# Substitutions in a minibinder for SsrA-binding protein

The target is bacterial SsrA-binding protein.

Target sequence: MAKEKKSKGAFQELRNKKAFHNYIIEDKYEAGIVLTGTEVKSIRAGKAQITEAFVRVENGDAILYHAHIDEYKFGNVNNHNPLRPRKLLLHKAQINKLQSAIDAGGCTVVPLRLYFKGALVKVEIAVGKGKKLHDKRDSIKKKEASREAERAMKFRRK

Starting binder: SPYSEEELKIKKEEARQEAVKILRENGYDAEEKDITVEFEEDEEPWFLAEYQKGDKRKEIAIN

The two are predicted to dock like this:
């Protein structure tokens, strides 16, 4: 659920558009996330990327991997590791549903948005199903690219 | 916005039809009436198609 899209003068959310292109997005969950103070400051400055991130369930915990939060510009020796795994805060029933979806196979759990809800950082995560059309689109793109190359070699068609 | 209002209306209708096609190819019982489309403009324009039928909800991007 995309909330607080834009606000004057302040970062409100980071969206993972790539997820919507790569997957059919199904069940969504709002999670808390365990962060250090320097990580919160970097996120508030808009210095994070979640396009390569994913979520796994390990020992009953949901863990966010490959979310990059830049070192905070004004942090000193107590800055954070940008790519450290981060624990997500979800109800146990939600974690059980995520585990069940992962166990059933054919899906990936990905972050969709990273945003502030008041003073707290939240992550919206979702179960994403791989698109069967992705293979068909690759085949169609290859055919279209080949046709375009042929047209470019001869004439522009339109 | 890179589109006029009329262009946007046309693009949204095209995105709705493409979303139905993609969802049906992935095994879902989708009709145009089940799809709403929002235009998104971050760094590049794109369309977010939301499928809703009963309790089931799906979202996909359309270029």
């Amino acid at each position: 659920m995309a909330k607080e899209k834009k606000s004057k003068g302040a970062f409100q959310e980071l969206r993972n558009k790539k997820a919507f292109h790569n997957y059919i997005i199904e069940d969504k969950y709002e999670a808390g996330i365990v962060l250090t103070g320097t990580e919160v400051k970097s996120i508030r400055a808009g210095k994070a990327q979640i396009t390569e991130a994913f979520v796994r369930v390990e020992n009953g915990d949901a863990i966010l991997y490959h979310a990059h939060i830049d070192e905070y510009k004004f942090g000193n020796v107590n800055n954070h590791n940008p790519l450290r795994p981060r624990k997500l805060l979800l109800h146990k029933a939600q974690i059980n549903k995520l585990q069940s979806a992962i166990d059933a196979g054919g899906c990936t759990v990905v972050p969709l948005r990273l945003y502030f809800k008041g003073a707290l950082v939240k992550v919206e995560i979702a179960v994403g199903k791989g698109k069967k059309l992705h293979d068909k689109r690759d085949s169609i793109k290859k055919k279209e690219a080949s046709r375009e190359a042929e047209r470019a070699m001869k004439f522009r068609r339109k | 916005s890179p589109y006029s209002e009329e262009e946007l209306k046309i693009k949204k209708e095209e995105a709705r039809q493409e979303a139905v096609k993609i969802l049906r190819e992935n095994g879902y019982d989708a009709e145009e009436k089940d799809i709403t489309v929002e235009f998104e403009e971050d760094e590049e324009p794109w369309f977010l198609a939301e499928y809703q039928k009963g309790d089931k909800r799906k979202e996909i991007a359309i270029n």

All structures and binding effects here are computed, not measured.

## Glu18 to Gln, Glu44 to Asp

Problem: What follows from these conservative substitutions in the binder's first helix and a loop?

Solution: Computed binding hardly moves, so the starting design remains the incumbent. Neither residue at 18 steadily contacts the target, and Asp44, like Glu44, only grazes target Lys17.

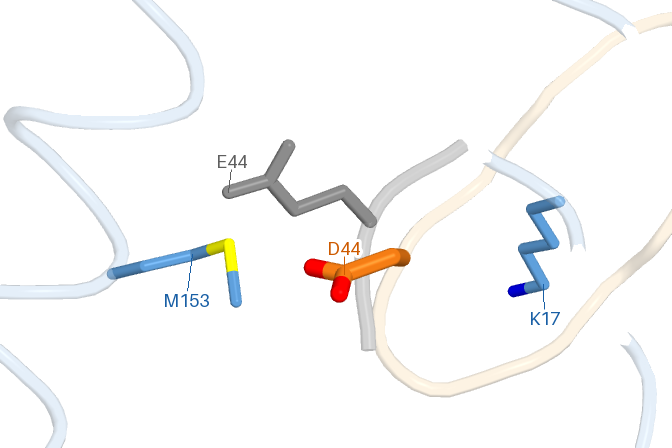
Glu44 to Asp near target Lys17 and Met153, with the old side chain gray, the new orange and target residues blue. These views use one predicted model apiece and draw its polar contacts as dashes; a bond that most other predictions lack is treated as absent in the text.

## Asn26 to Ile, Ala61 to Trp

Problem: Does the interface accept greasier side chains in the helix and third strand?

Solution: Predicted affinity falls sharply, and the candidate cannot be placed reliably. Asn26 hydrogen-bonded to target Lys132's backbone, which an isoleucine side chain cannot do. Ala61 lay against target Phe20 and His21, where tryptophan may not fit.

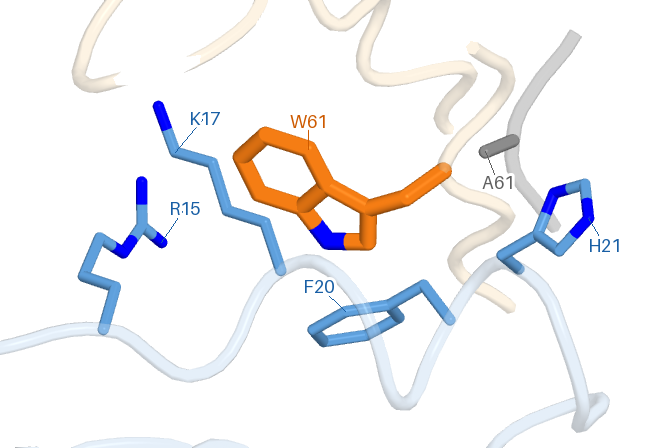
Ala61 to Trp near target Phe20 and His21.

## Glu18 to Asp, Leu23 to Lys

Problem: How does the helix take a shorter acid and a new positive charge?

Solution: The pair is predicted to be severely damaging, with no trustworthy pose. Glu18 had no steady partner, but Leu23 rested on target Ile24, so charging that hydrophobic contact is the likelier cause.

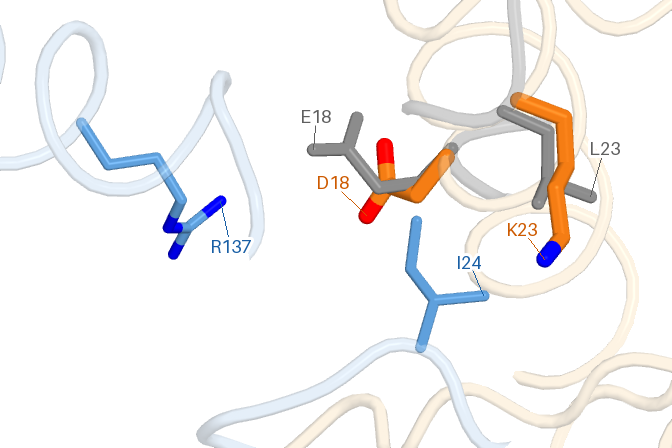
Glu18 to Asp and Leu23 to Lys, overlaid on the earlier pose near target Ile24 and Arg137.

## Tyr28 to Glu, Trp46 to Leu

Problem: What happens without these aromatics in a loop and the second strand?

Solution: Their replacement is predicted to be tolerated, and the incumbent stays. Position 28 loses target Ile24 and its hydrogen bond to target Glu26. Leu46 keeps target Lys17 and trades Phe20 for His21. The pose shifts, and binder Glu44 gains a backbone hydrogen bond with target Lys17, perhaps compensating.

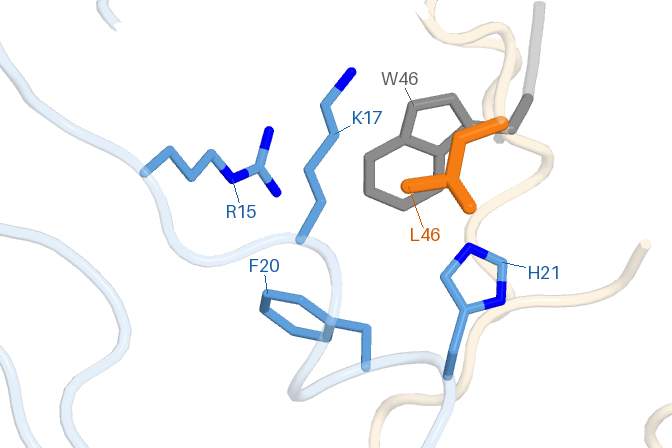
Trp46 to Leu near target Lys17, Phe20 and His21.

## Lys58 to Arg, Glu59 to Gly

Problem: How does the third strand fare with a different base and one side chain removed?

Solution: Computed binding goes down. Arg58 preserves the salt bridge to target Glu26. Gly59 keeps backbone pairing with target Ile25 but loses the packing on Phe20 and salt bridge to Lys28, making it the likelier cause.

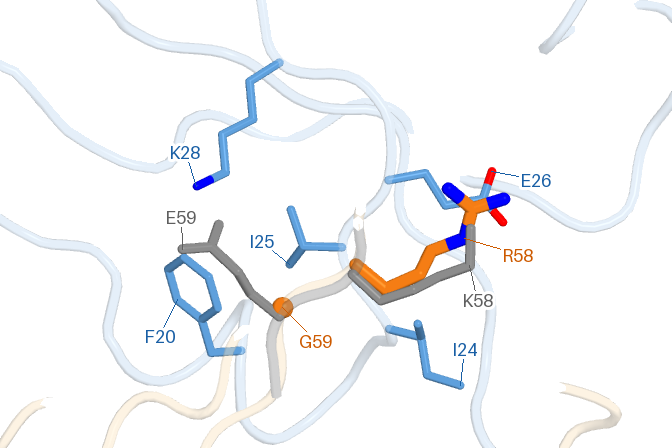
Lys58 to Arg and Glu59 to Gly near target Phe20, Glu26 and Lys28.

## Glu25 to Leu, Ile60 to Leu

Problem: What does leucine do at these helix and strand positions?

Solution: Predicted affinity rises, and this candidate becomes the incumbent. Glu25 only brushed target Leu133, whereas Leu25 packs against Leu133 and His134, plausibly burying more hydrophobic surface. Leu60 keeps target Ile24 but leaves Lys131. The gain comes despite binder Lys21 approaching the similarly charged target Lys142.

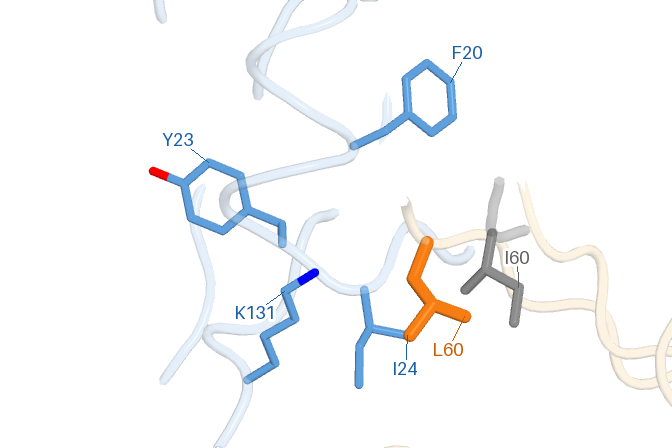
Ile60 to Leu near target Ile24 and Lys131.

## Glu14 to Pro, Leu25 to Phe

Problem: What comes of a proline and an aromatic ring in the helix?

Solution: The predicted effect is neutral, leaving the incumbent in place. Position 14 loses only a glancing touch with target Ser146. Phe25 adds target Lys132 to leucine's partners, while gains and losses elsewhere may cancel.

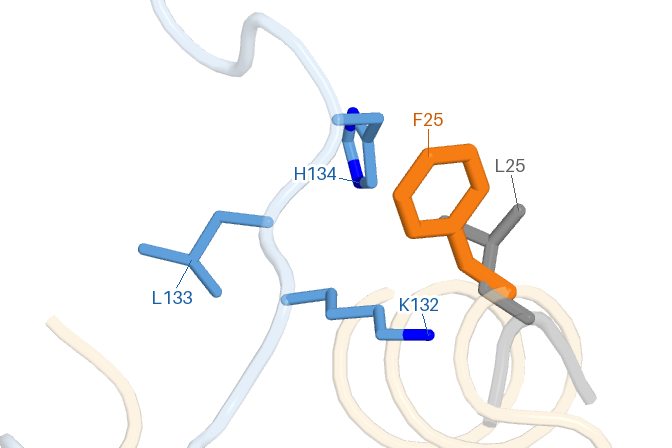
Leu25 to Phe near target Lys132, Leu133 and His134.

## Asn26 to Tyr, Glu59 to Tyr

Problem: Can tyrosines stand in for these polar helix and strand residues?

Solution: The calculation disfavors them. Tyr26 retains target Ile24 but loses Lys131 and Lys132, including the hydrogen bond. Tyr59 lies against target Lys28 without a salt bridge. The pose shifts, and packing apparently fails to repay the lost polar interactions.

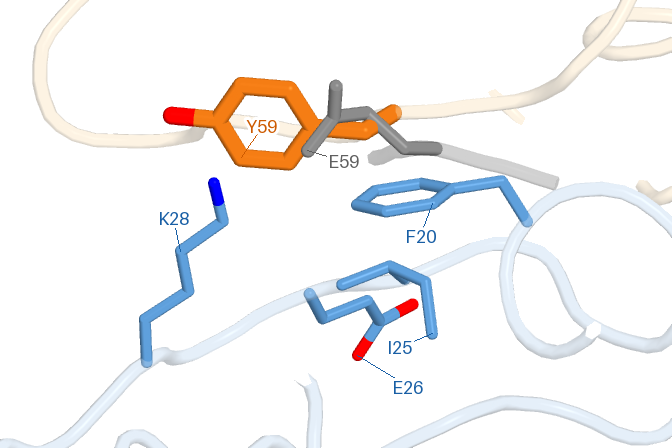
Glu59 to Tyr near target Phe20, Ile25 and Lys28.

## Glu14 to Lys, Asn26 to Glu

Problem: How does rearranging the helix's charges affect the interface?

Solution: The predicted effect is negative. Lys14 finds no steady partner. Binder Glu26 keeps only target Ile24, probably because its carboxylate cannot donate asparagine's hydrogen bond. In the shifted pose, binder Leu25 also leaves target Leu133.

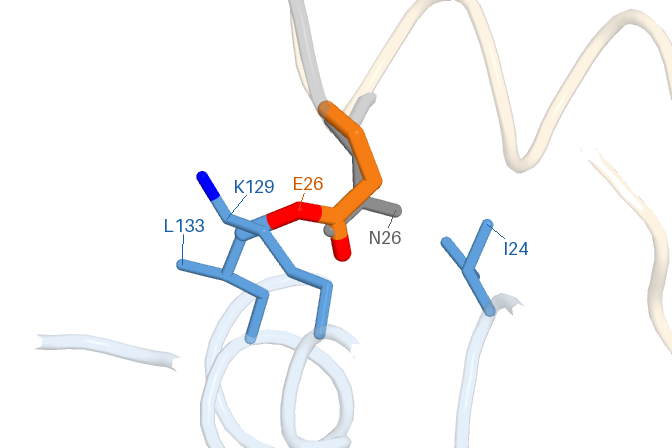
Asn26 to Glu near target Ile24, Lys129 and Leu133, with the old binder overlaid on the new pose.

## Glu59 to Gln, Leu60 to Asn

Problem: What do neighboring amides do in the third strand?

Solution: Computed binding drops steeply. The pose shifts, and Gln59 loses target Phe20 while exchanging the Lys28 salt bridge for a hydrogen bond. Asn60 leaves target Ile24 for Lys131, suggesting that a polar side chain poorly serves this hydrophobic spot.

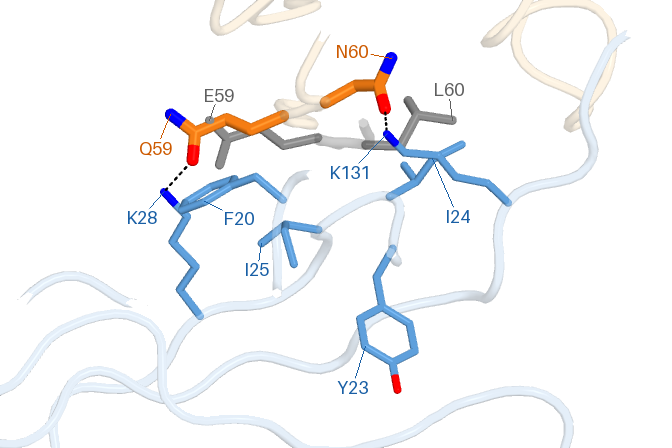
Glu59 to Gln and Leu60 to Asn near target Phe20, Ile24, Lys28 and Lys131.

## Leu23 to His, Leu60 to Glu

Problem: What if both leucines facing target Ile24 become polar?

Solution: Predicted affinity falls a long way. The binder adopts a different pose in which neither new residue steadily touches the target, consistent with Ile24 serving as a hydrophobic anchor.

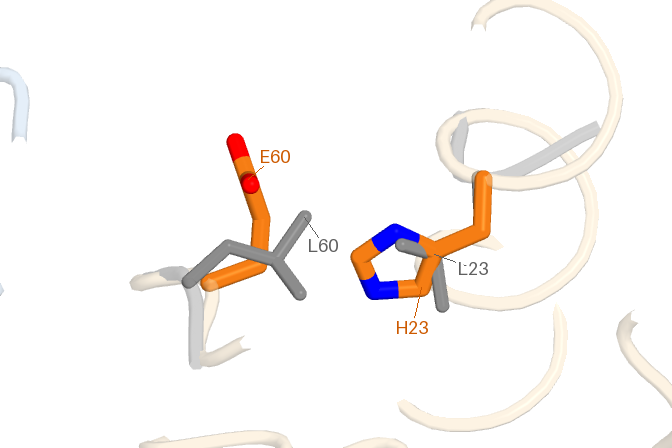
Leu23 to His and Leu60 to Glu, with the old binder overlaid on the new pose and no target residue close enough to draw.

## Glu50 to Thr, Ala61 to Gly

Problem: What follows from smaller residues in the second and third strands?

Solution: The pair is predicted to be advantageous and joins the incumbent. Position 50 has no steady contact before or after. Gly61 gives up packing on target Phe20 and His21 but keeps backbone hydrogen bonds with Phe20 and Lys131, while binder Ile22 gains target Lys131. Glycine may let the strand settle closer, though the contacts do not clearly explain the gain.

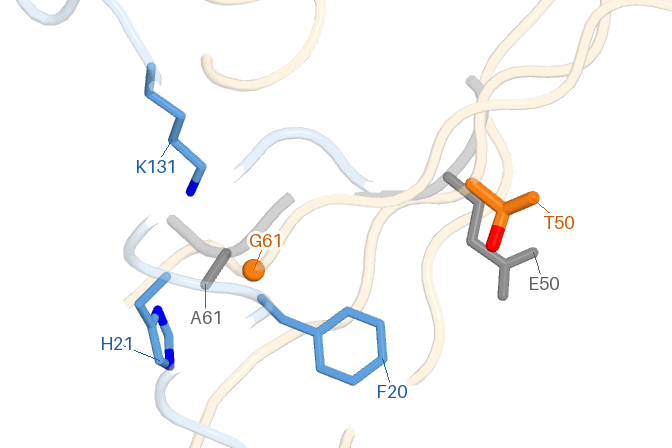
Glu50 to Thr and Ala61 to Gly, with target Phe20, His21 and Lys131.

## Glu44 to Gln, Glu59 to Val

Problem: How does the binder fare without these loop and strand acids?

Solution: Computed binding goes down. Position 44 loses just a faint touch with target Lys17. Val59 preserves packing on target Phe20 and pairing with Ile25, but offers Lys28 no polar partner, probably the greater loss.

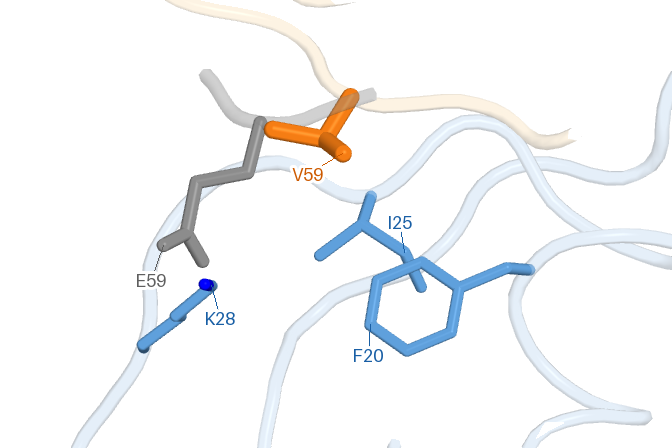
Glu59 to Val near target Phe20, Ile25 and Lys28.

## Glu44 to Asp, Lys58 to Tyr

Problem: What do a shorter loop acid and an aromatic strand residue change?

Solution: Predicted affinity holds about level, and the incumbent stands. Asp44 has no steady contact. Tyr58 packs on target Ile24 and Glu26 as lysine did, so the missing salt bridge seems dispensable.

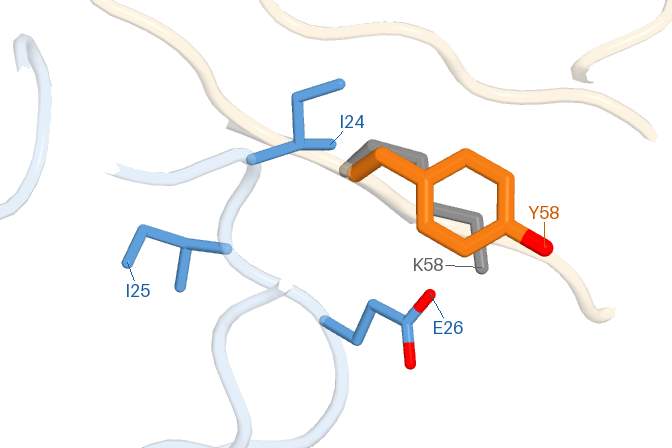
Lys58 to Tyr near target Ile24, Ile25 and Glu26.

## Lys58 to Ala, Glu59 to Gln

Problem: What happens when these adjacent strand charges both disappear?

Solution: The calculation favors this candidate, which becomes the incumbent. Ala58 only skims target Ile24, Ile25 and Glu26. Gln59 keeps target Phe20 and Ile25 and hydrogen-bonds to Lys28. Losing salt bridges does not explain the gain, but the result suggests that Asn60 caused the earlier drop involving Gln59.

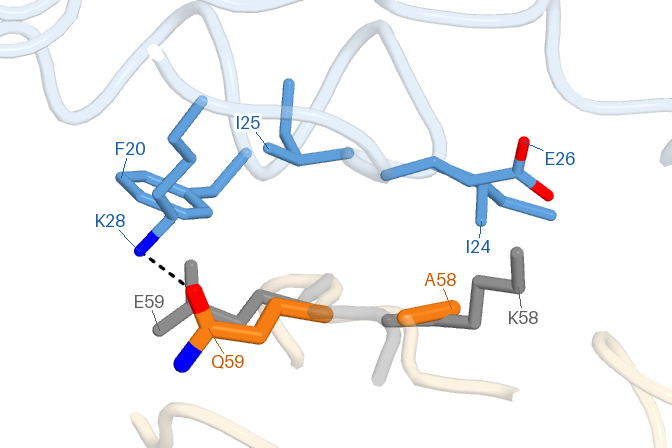
Lys58 to Ala and Glu59 to Gln near target Phe20, Glu26 and Lys28.

## Leu23 to Met, Ala58 to Glu

Problem: How do longer side chains suit these helix and strand positions?

Solution: The predicted effect is strongly negative. Met23 scarcely reaches target Ile24. Glu58 packs more than alanine did, but sits near the likewise negative target Glu26, which loses its hydrogen bond with binder Tyr28. Looser helix packing and repulsion may both contribute.

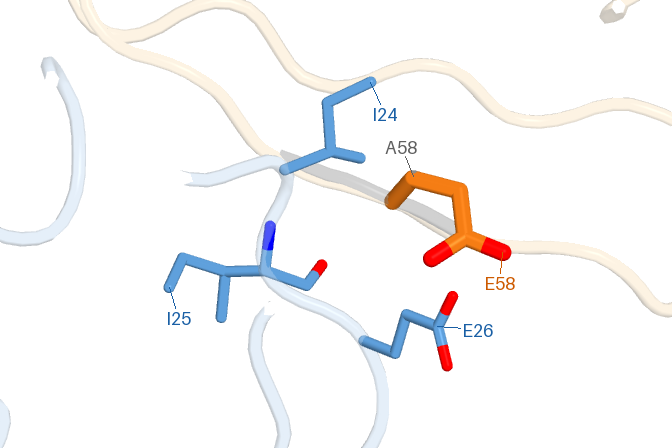
Ala58 to Glu near target Ile24, Ile25 and Glu26.

## Leu23 to Ala, Glu43 to Asp

Problem: What does shortening these helix and loop side chains do?

Solution: Predicted affinity falls. Position 43 merely exchanges a light touch on target Lys3 for one on Lys17. Ala23 no longer holds target Ile24, the more probable cause.

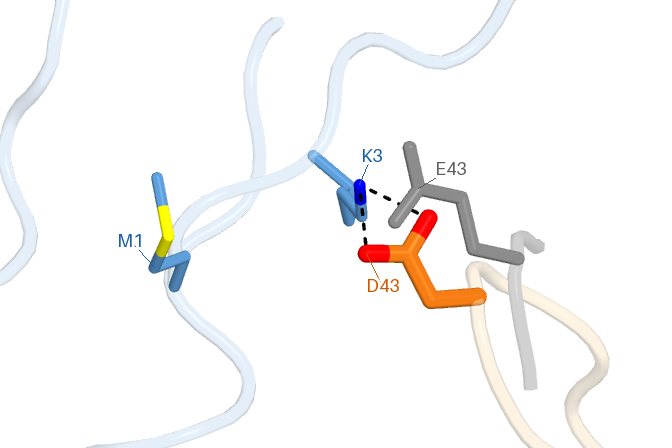
Glu43 to Asp near target Met1 and Lys3.

## What the target wants

The best design carries Glu25 to Leu, Glu50 to Thr, Lys58 to Ala, Glu59 to Gln, Ile60 to Leu and Ala61 to Gly. Its modelled interface is confident, and its predicted binding is far better than the starting design's.

Final binder: SPYSEEELKIKKEEARQEAVKILRLNGYDAEEKDITVEFEEDEEPWFLATYQKGDKRAQLGIN

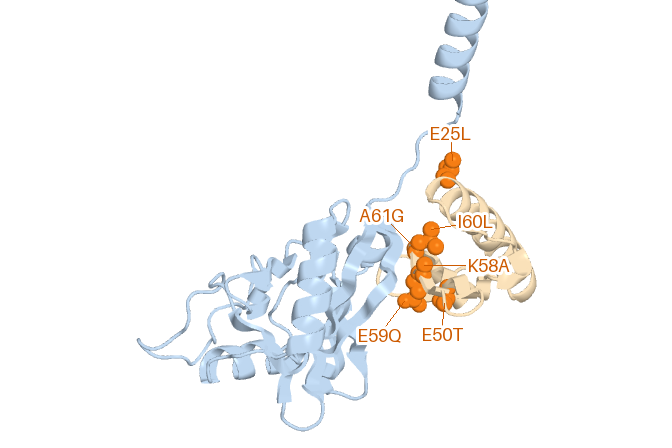
The final complex, with the target pale blue, the binder pale orange and substituted side chains as orange spheres.

Substitutions came in pairs, so individual preferences are inferences. The predictions favor a binder strand whose backbone pairs with target Ile25 and Phe20 through positions 59 and 61. Position 59 does best with glutamine or glutamate, which can engage target Lys28, and position 61 with a very small residue.

In the helix, the predictions favor Leu23 against target Ile24 and Asn26 bonding to target Lys132's backbone. They also favor leucine or phenylalanine at 25 and an aliphatic residue at 60, although neither position makes a steady contact in the final model. Binder Trp46 and Leu48 cover target Phe20, and binder Glu40 pairs with target Arg15.

The calculations argue against replacing Leu23 or Asn26, making position 60 polar, adding bulk at 61, or placing an acid at 58 beside target Glu26.